The binder covers a largely helical surface of the DUF4817 domain-containing protein from Trichonephila clavipes, where hydrophobic side chains lie among polar and charged neighbours.

Target sequence: MAEYTNADKADMILAYGATDCNGRAAQRLYAERHPIRRTPAHTMFARLHQQLCETGSFRRQHVIEIGRHVPN

Starting three-helix minibinder: MDELADVFNQVAESVLERVKSGTMTAEQARQAFEEFRKFFRSMIRAARSSSGSPEEVTEINIVYYELATFIEIIARIAR

Modelled complex:
């Protein structure tokens, strides 16, 4: 399985959302946006989305932590 | 396992890093917010279609709302 950074995952998510959650369109858009990077298979975008839906364990604690990132 | 919260953190930190480094403008940060918003609404629709509990749908909406607020703050800083 490909190892991907926070930036890689974020860019996959953004591309998937921008293409109305269309894996093939997201793959193309991701490749156009990041031509140097290795482009994930089109199924990886939908798989990421599906995994989040299936394992959707929501902890408000983590969302609150995002708010703590406000700079001083 | 808090995968959704991890996704939020990843997107927020990626956008923040790009704004701070000058790689992303305030307008691009707003666009990233819109794209993530579309992703999140797809998750809400999937939860409703999969007979997701009302509590699960409510939690997704709360997380979506907090992310939207956070992204707007980042976009203002980038200005």
């Amino acid at each position: 399985m490909a190892e991907y950074t926070n930036a890689d995952k974020a860019d996959m998510i953004l591309a998937y959302g921008a293409t109305d959650c269309n894996g093939r369109a997201a793959q193309r858009l991701y490749a156009e946006r990041h031509p140097i990077r290795r482009t994930p298979a089109h199924t990886m975008f939908a798989r990421l989305h599906q995994q989040l839906c299936e394992t959707g364990s929501f902890r408000r604690q983590h969302v609150i932590e995002i708010g703590r990132h406000v700079p001083n | 396992m808090d995968e959704l919260a991890d996704v939020f953190n990843q997107v927020a930190e990626s956008v923040l890093e790009r704004v701070k480094s000058g790689t992303m403008t305030a307008e691009q940060a707003r666009q990233a917010f819109e794209e993530f918003r579309k992703f999140f609404r797809s998750m809400i629709r999937a939860a409703r279609s999969s007979s997701g509990s009302p509590e699960e749908v409510t939690e997704i909406n709360i997380v979506y709302y907090e992310l939207a607020t956070f992204i707007e703050i980042i976009a203002r800083i980038a200005r």

Initially, binder helices 1 and 2 lie across target Ile13, Leu14, His49 and Leu52, while helix 3 reaches target Phe58 and Arg60. All structures and binding outcomes here are computed, with nothing measured. Each trial makes replacements in the best binder so far, called the reference.

## Trial 1

Problem: What do L4I, V7A and E35Y do to the starting design?

Solution: Predicted binding is reduced. In the reference, binder Leu4 meets target Phe58, Val7 meets target Ile13 and Leu52, and Glu35 forms a salt bridge with target Arg33. Losing hydrophobic bulk or charge could matter, but the variant cannot be placed reliably.

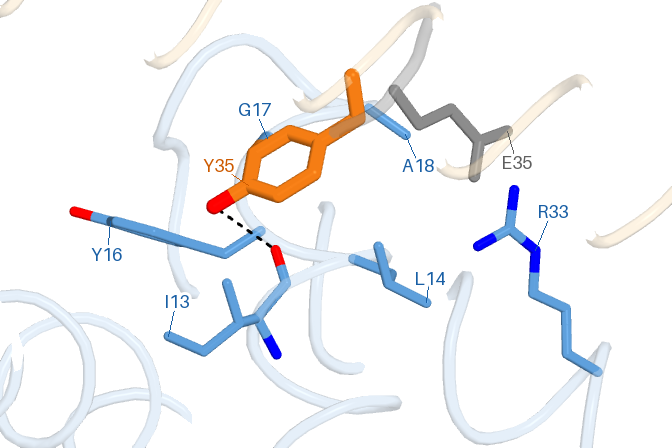
E35Y near target Leu14, Ala18 and Arg33, with the old side chain gray, the new one orange and target residues blue. Each close-up shows one of several predicted models, with close polar atoms joined by dashes; the text follows the consensus of the predictions, so the two can differ.

## Trial 2

Problem: How does the binder fare with K38R, G52Q and E56H?

Solution: It scores above the reference and takes its place. Binder Arg38 keeps the contact with target Gly17, loop residue Gln52 grazes target Cys53 and Glu54, and position 56 leaves target Phe58 for light contacts around Glu54. Removing a negative charge near that glutamate may help, as may binder Leu4's new backbone hydrogen bond with target Ser57.

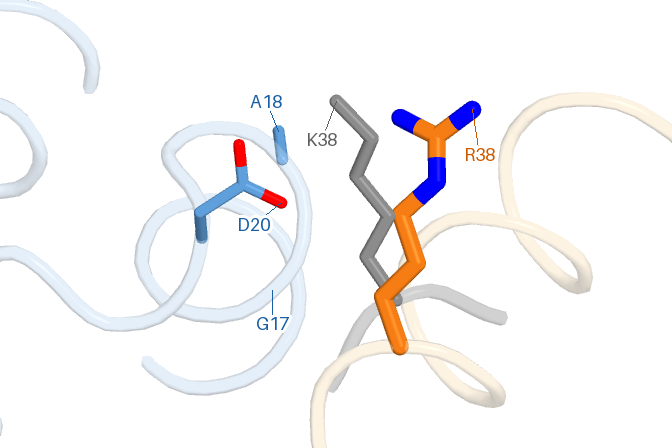
K38R beside target Gly17, Ala18 and Asp20.

## Trial 3

Problem: What follows from L4W in helix 1 and I62K in helix 3?

Solution: Predicted binding is improved, and both replacements stay. The broad ring of binder Trp4 adds target Leu52 to leucine's contacts, though the backbone hydrogen bond goes. Position 62 releases target Phe58 and Arg60, while binder Phe8 gains target Ile13 and Leu52. The added hydrophobic packing may outweigh the losses.

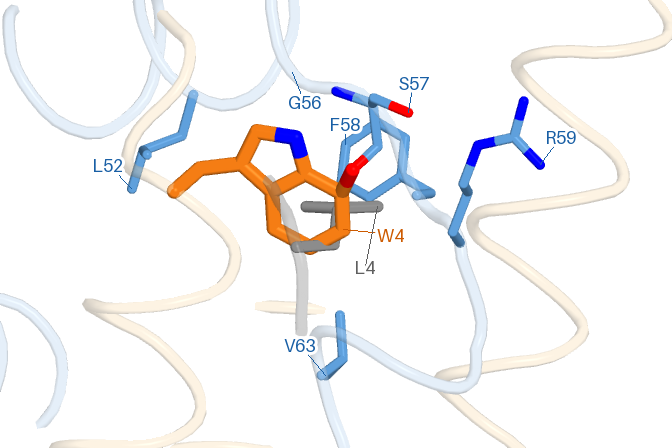
L4W near target Leu52 and Phe58, with the old binder laid onto the new pose.

## Trial 4

Problem: Do E3Q, F8L, L16F and F70L shift the balance?

Solution: Predicted binding is essentially unchanged, so the reference stays. Binder Gln3 gives up a salt bridge with target Lys9, Leu8 loses target Ile13, and Leu70 loses target Ile66. Binder Phe16 settles against target Ile66 and His69, perhaps compensating.

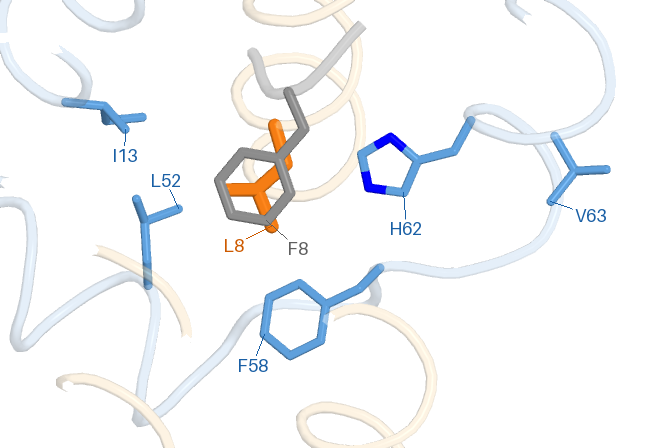
F8L with target Ile13, Leu52 and Phe58.

## Trial 5

Problem: What happens when helix 1 takes A5T, D6Q and R18Q?

Solution: The variant is predicted to bind worse. Binder Gln6 gains a hydrogen bond to target Asn6, but neutral Gln18 loses arginine's salt bridge with target Asp11. Binder Phe8 also leaves target Ile13 and Leu52, so lost charge pairing and lost packing are both plausible causes.

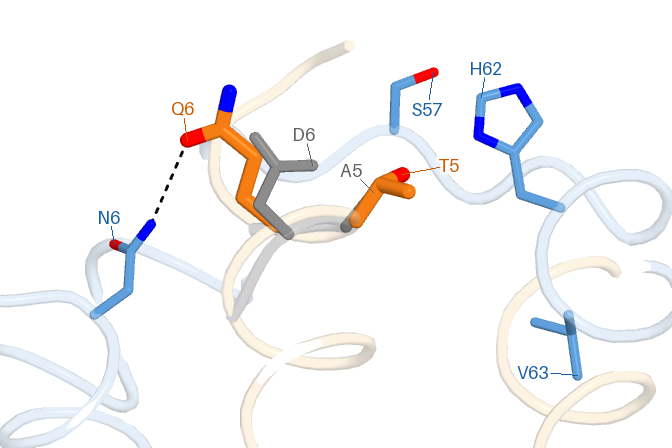
A5T and D6Q near target Asn6 and Ser57.

## Trial 6

Problem: Where do N9L, Q10L, L16I and M43Q leave the design?

Solution: It scores far below the reference, with no dependable pose. In the reference, binder Gln10 rests on target Asn6, Ala7 and Ala10, and Met43 on target Leu52, Cys53 and Phe58. A polar amide may suit methionine's hydrophobic site poorly, though its effect is not isolated.

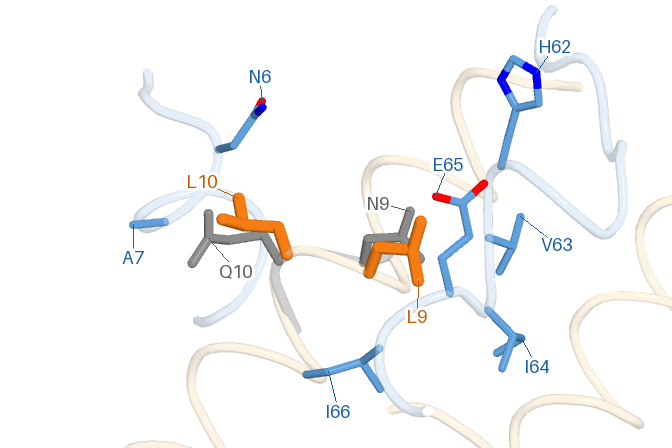
Q10L and N9L near target Asn6, Ala7 and His62, with the variant laid onto the earlier pose.

## Trial 7

Problem: What is the effect of M1F, F36A, A46G and E59D?

Solution: Predicted binding is sharply reduced, and the variant's placement is uncertain. Binder Phe36 loses the ring that meets target Ile13, and Glu59, which meets target Phe58, is shortened. Flexible glycine could also destabilize helix 2.

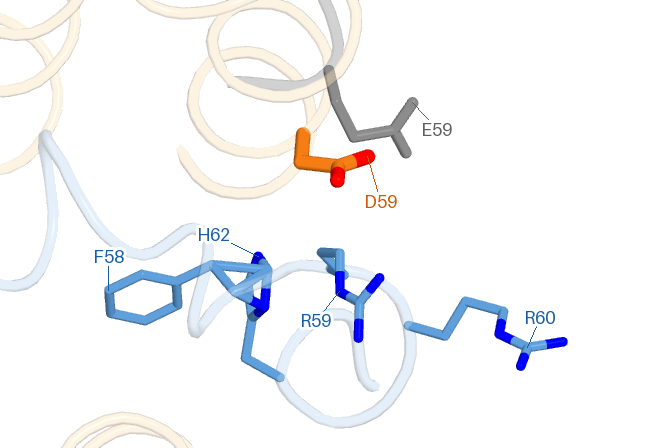
E59D beside target Phe58, Arg59 and Arg60.

## Trial 8

Problem: How does M43Q fare alongside N9I and A12Y?

Solution: This combination is predicted to bind much worse and yields no reliable complex. A second drop with M43Q strengthens the suspicion that target Leu52 and Cys53 favor a hydrophobic partner. However, a tyrosine in place of binder Ala12 could also crowd target Ile66.

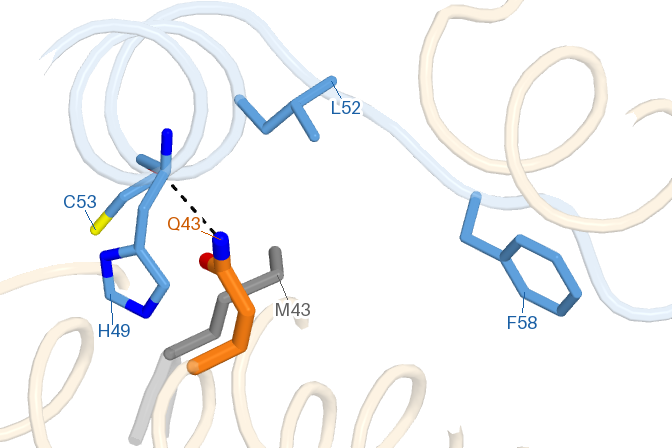
M43Q among target His49, Leu52, Cys53 and Phe58.

## Trial 9

Problem: What comes of D2S, W4L, D6I and S50Q?

Solution: Predicted binding is improved, giving a new reference. The pose shifts, and binder Gln50 hydrogen-bonds to target Gln50, where the shorter serine has no stable contact. Restored binder Leu4 keeps target Leu52 but releases Ser57 and Phe58, while binder Val7 regains target Leu52. Glutamine's reach may contribute, but no single replacement can be credited.

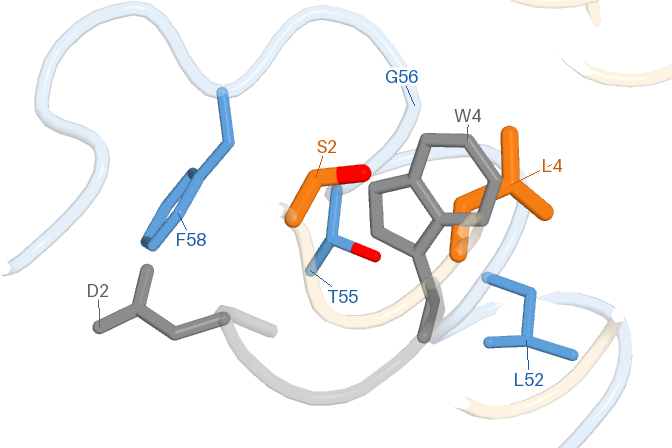
W4L and D2S near target Leu52, Thr55 and Phe58, with the old binder laid onto the new pose.

## Trial 10

Problem: How does the interface respond to I6Y, A32Y, E35W and F39H?

Solution: The variant scores far below the reference, and its contacts cannot be assigned. Large rings replacing binder Ala32 and Glu35 may crowd target Leu14. Histidine is also more polar than binder Phe39, which nestles among target Ile13, Tyr16, His49 and Leu52.

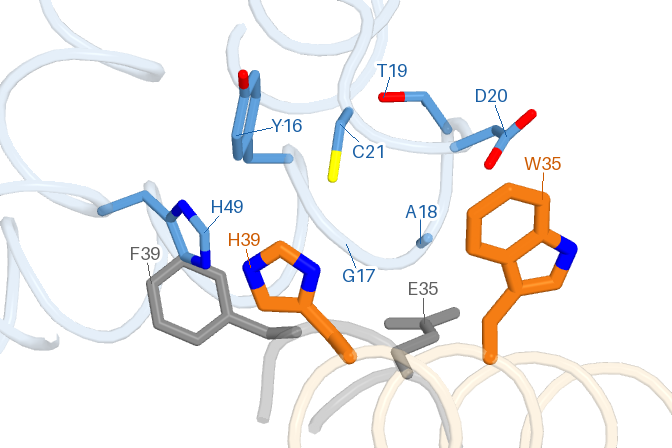
E35W and F39H near target Tyr16, Ala18 and His49.

## Trial 11

Problem: What if three side chains grow, through V7F, F39Y and S42R?

Solution: Predicted binding is greatly reduced. In the reference, binder Val7 and Phe39 share target Ile13 and Leu52, and Ser42 hydrogen-bonds to target His49. These sites may lack spare room, although no trustworthy pose is available to show a clash.

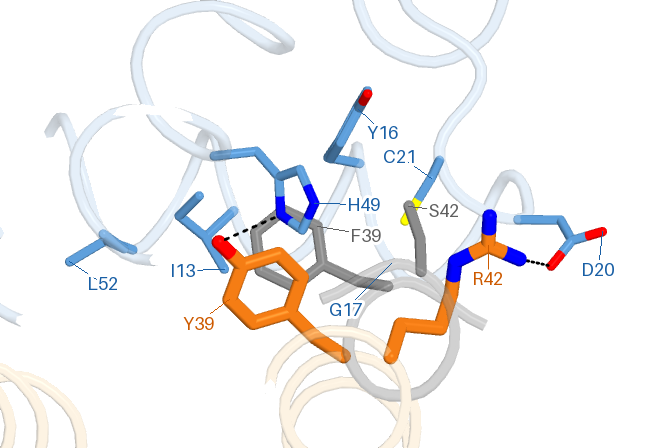
F39Y and S42R with target Ile13, Tyr16, Cys21 and His49.

## Trial 12

Problem: What do E35Q, A46K and Q50N do in helix 2?

Solution: The design is predicted to bind far worse, with its pose unresolved. Binder Gln35 lacks the charge that pairs with target Arg33, and Asn50 may fall short of target Gln50. Lysine might also fit badly where binder Ala46 just brushes target His49 and Cys53.

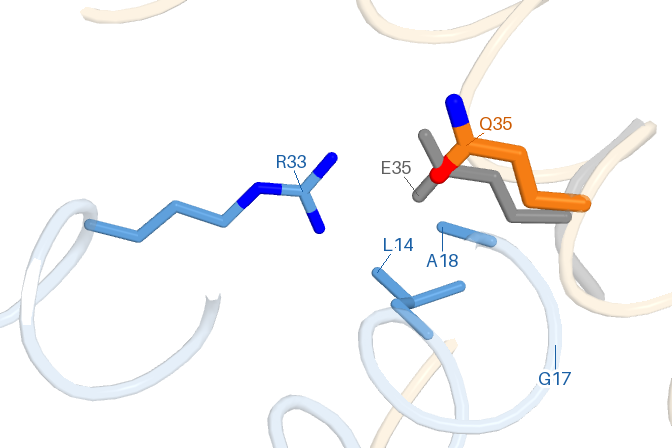
E35Q near target Leu14, Ala18 and Arg33, with the variant laid onto the earlier pose.

## Trial 13

Problem: How does a variant with E3L, M43A and A46T compare?

Solution: It scores far below the reference. The pose shifts, and binder Leu3 loses glutamate's salt bridge to target Lys9 and hydrogen bond to target Gln51. Binder Ala43 keeps the backbone hydrogen bond to target His49 but no longer reaches Leu52 or Cys53. New contacts, including binder Thr46 against target Cys53, apparently do not compensate.

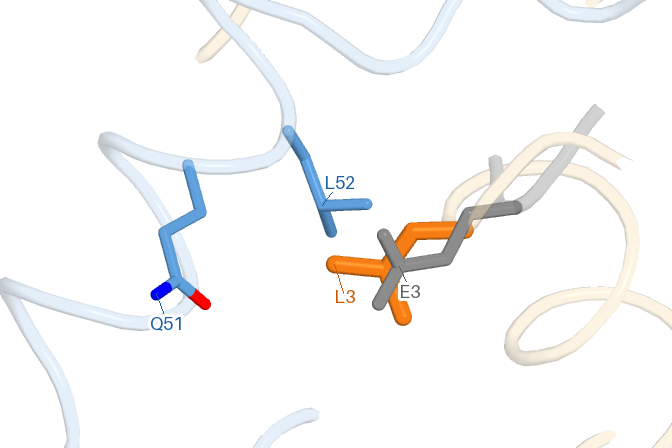
E3L beside target Gln51 and Leu52, with the old binder laid onto the new pose.

## Trial 14

Problem: What results from pairing V7I with F39A?

Solution: Predicted binding is heavily reduced, and no convincing pose emerges. Removing the ring of binder Phe39 probably leaves a gap among target Ile13, Tyr16, His49 and Leu52. The extra carbon of binder Ile7 may also contribute.

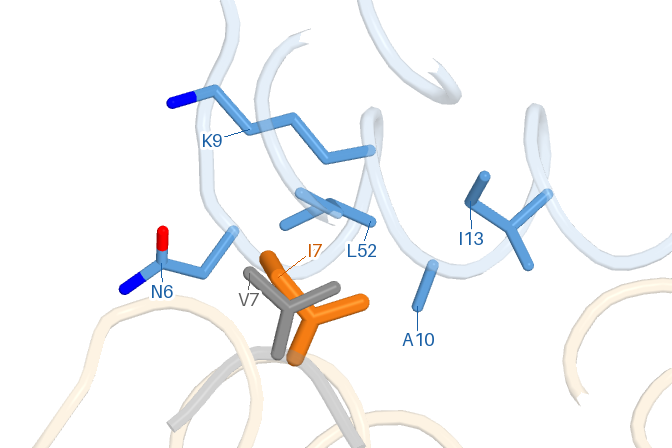
V7I near target Lys9, Ile13 and Leu52.

## Trial 15

Problem: Where do I6V, E35D and A75I lead?

Solution: The variant is predicted to bind better and becomes the reference. The shorter binder Asp35 lies against target Gly17 and Ala18, giving up Leu14 and the Arg33 salt bridge. Binder Val6 only skims target Asn6, and position 75 still makes no lasting contact. The gain may be indirect: binder Val11 and Phe36 regain target Leu14 and Ile13, respectively, and binder Arg38 hydrogen-bonds to the backbone of target Gly17.

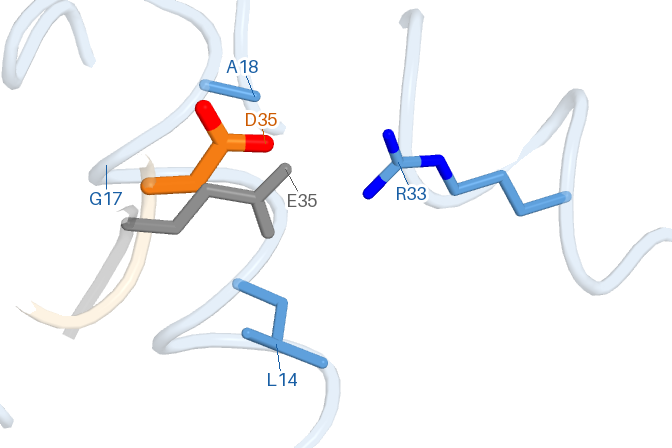
E35D with target Leu14, Gly17, Ala18 and Arg33.

## Trial 16

Problem: What happens with Q10R, M43E and I60V?

Solution: Predicted binding is strongly reduced, leaving no credible pose. Replacing binder Met43 with glutamate would put a charge against target Leu52 and Cys53, where shedding water is probably costly. Binder Arg10 may also fit poorly in glutamine's place beside target Asn6, Ala7 and Ala10.

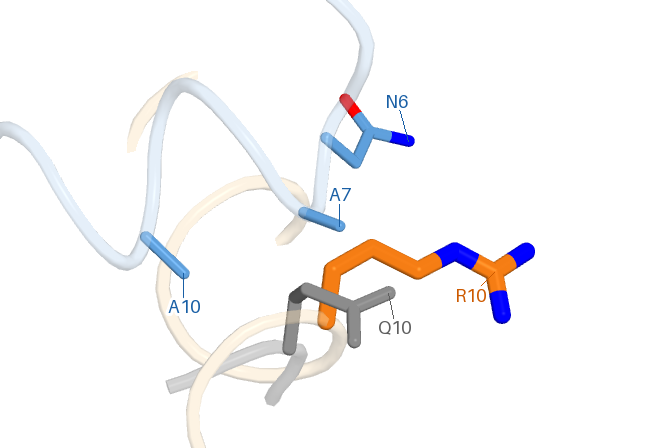
Q10R near target Asn6, Ala7 and Ala10, with the variant laid onto the earlier pose.

## Trial 17

Problem: How do E3N, V7M, D35I and H56E affect the design?

Solution: It is predicted to bind much worse and cannot be positioned with confidence. Binder Asn3 lacks the charge for target Lys9, and Met7 may be too long for valine's site by target Leu52. Binder His56 hydrogen-bonds to the backbone of target Cys53 in the reference; glutamate might lose that bond and repel target Glu54.

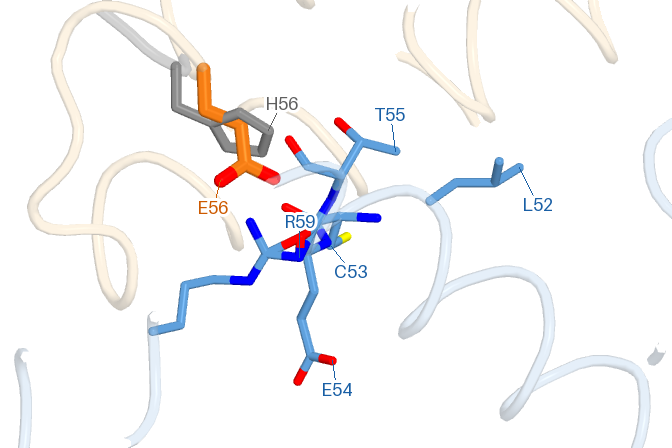
H56E near target Cys53 and Glu54, with the variant laid onto the earlier pose.

## What the target wants

The best design comes from trial 15 and scores far above the start, with a confidently predicted interface. It carries D2S, D6V, E35D, K38R, S50Q, G52Q, E56H, I62K and A75I.

Final sequence: MSELAVVFNQVAESVLERVKSGTMTAEQARQAFEDFRRFFRSMIRAARSQSQSPEHVTEINKVYYELATFIEIIIRIAR

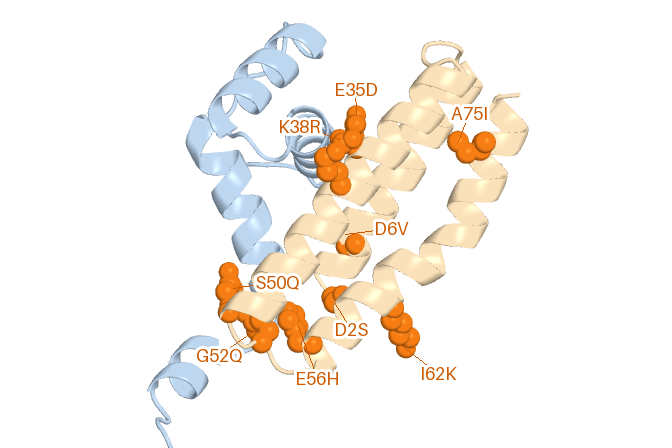
The final complex, with the target pale blue, the binder pale orange and side chains that differ from the start as orange spheres.

Because replacements come in groups, preferences at single positions remain inferences. The predictions favor a hydrophobic centre over target Ile13, Leu14 and Leu52, which the binder supplies with aromatic Phe36 and Phe39, flexible Met43, and aliphatic Leu4, Val7 and Val11.

Around it, they favor complementary charges, with binder Glu3 facing target Lys9 and binder Arg18 facing target Asp11. Hydrogen bonds run from binder Arg38 and His56 to the target backbone, from binder Ser42 to target His49, and between the two chains' Gln50 residues. A short acidic side chain serves at binder position 35, even without a salt bridge.

The predictions disfavor combinations that shrink binder Met43 or make it polar, replace Phe36 or Phe39, resize Val7, or add bulk at Ala32, Ser42 or Ala46.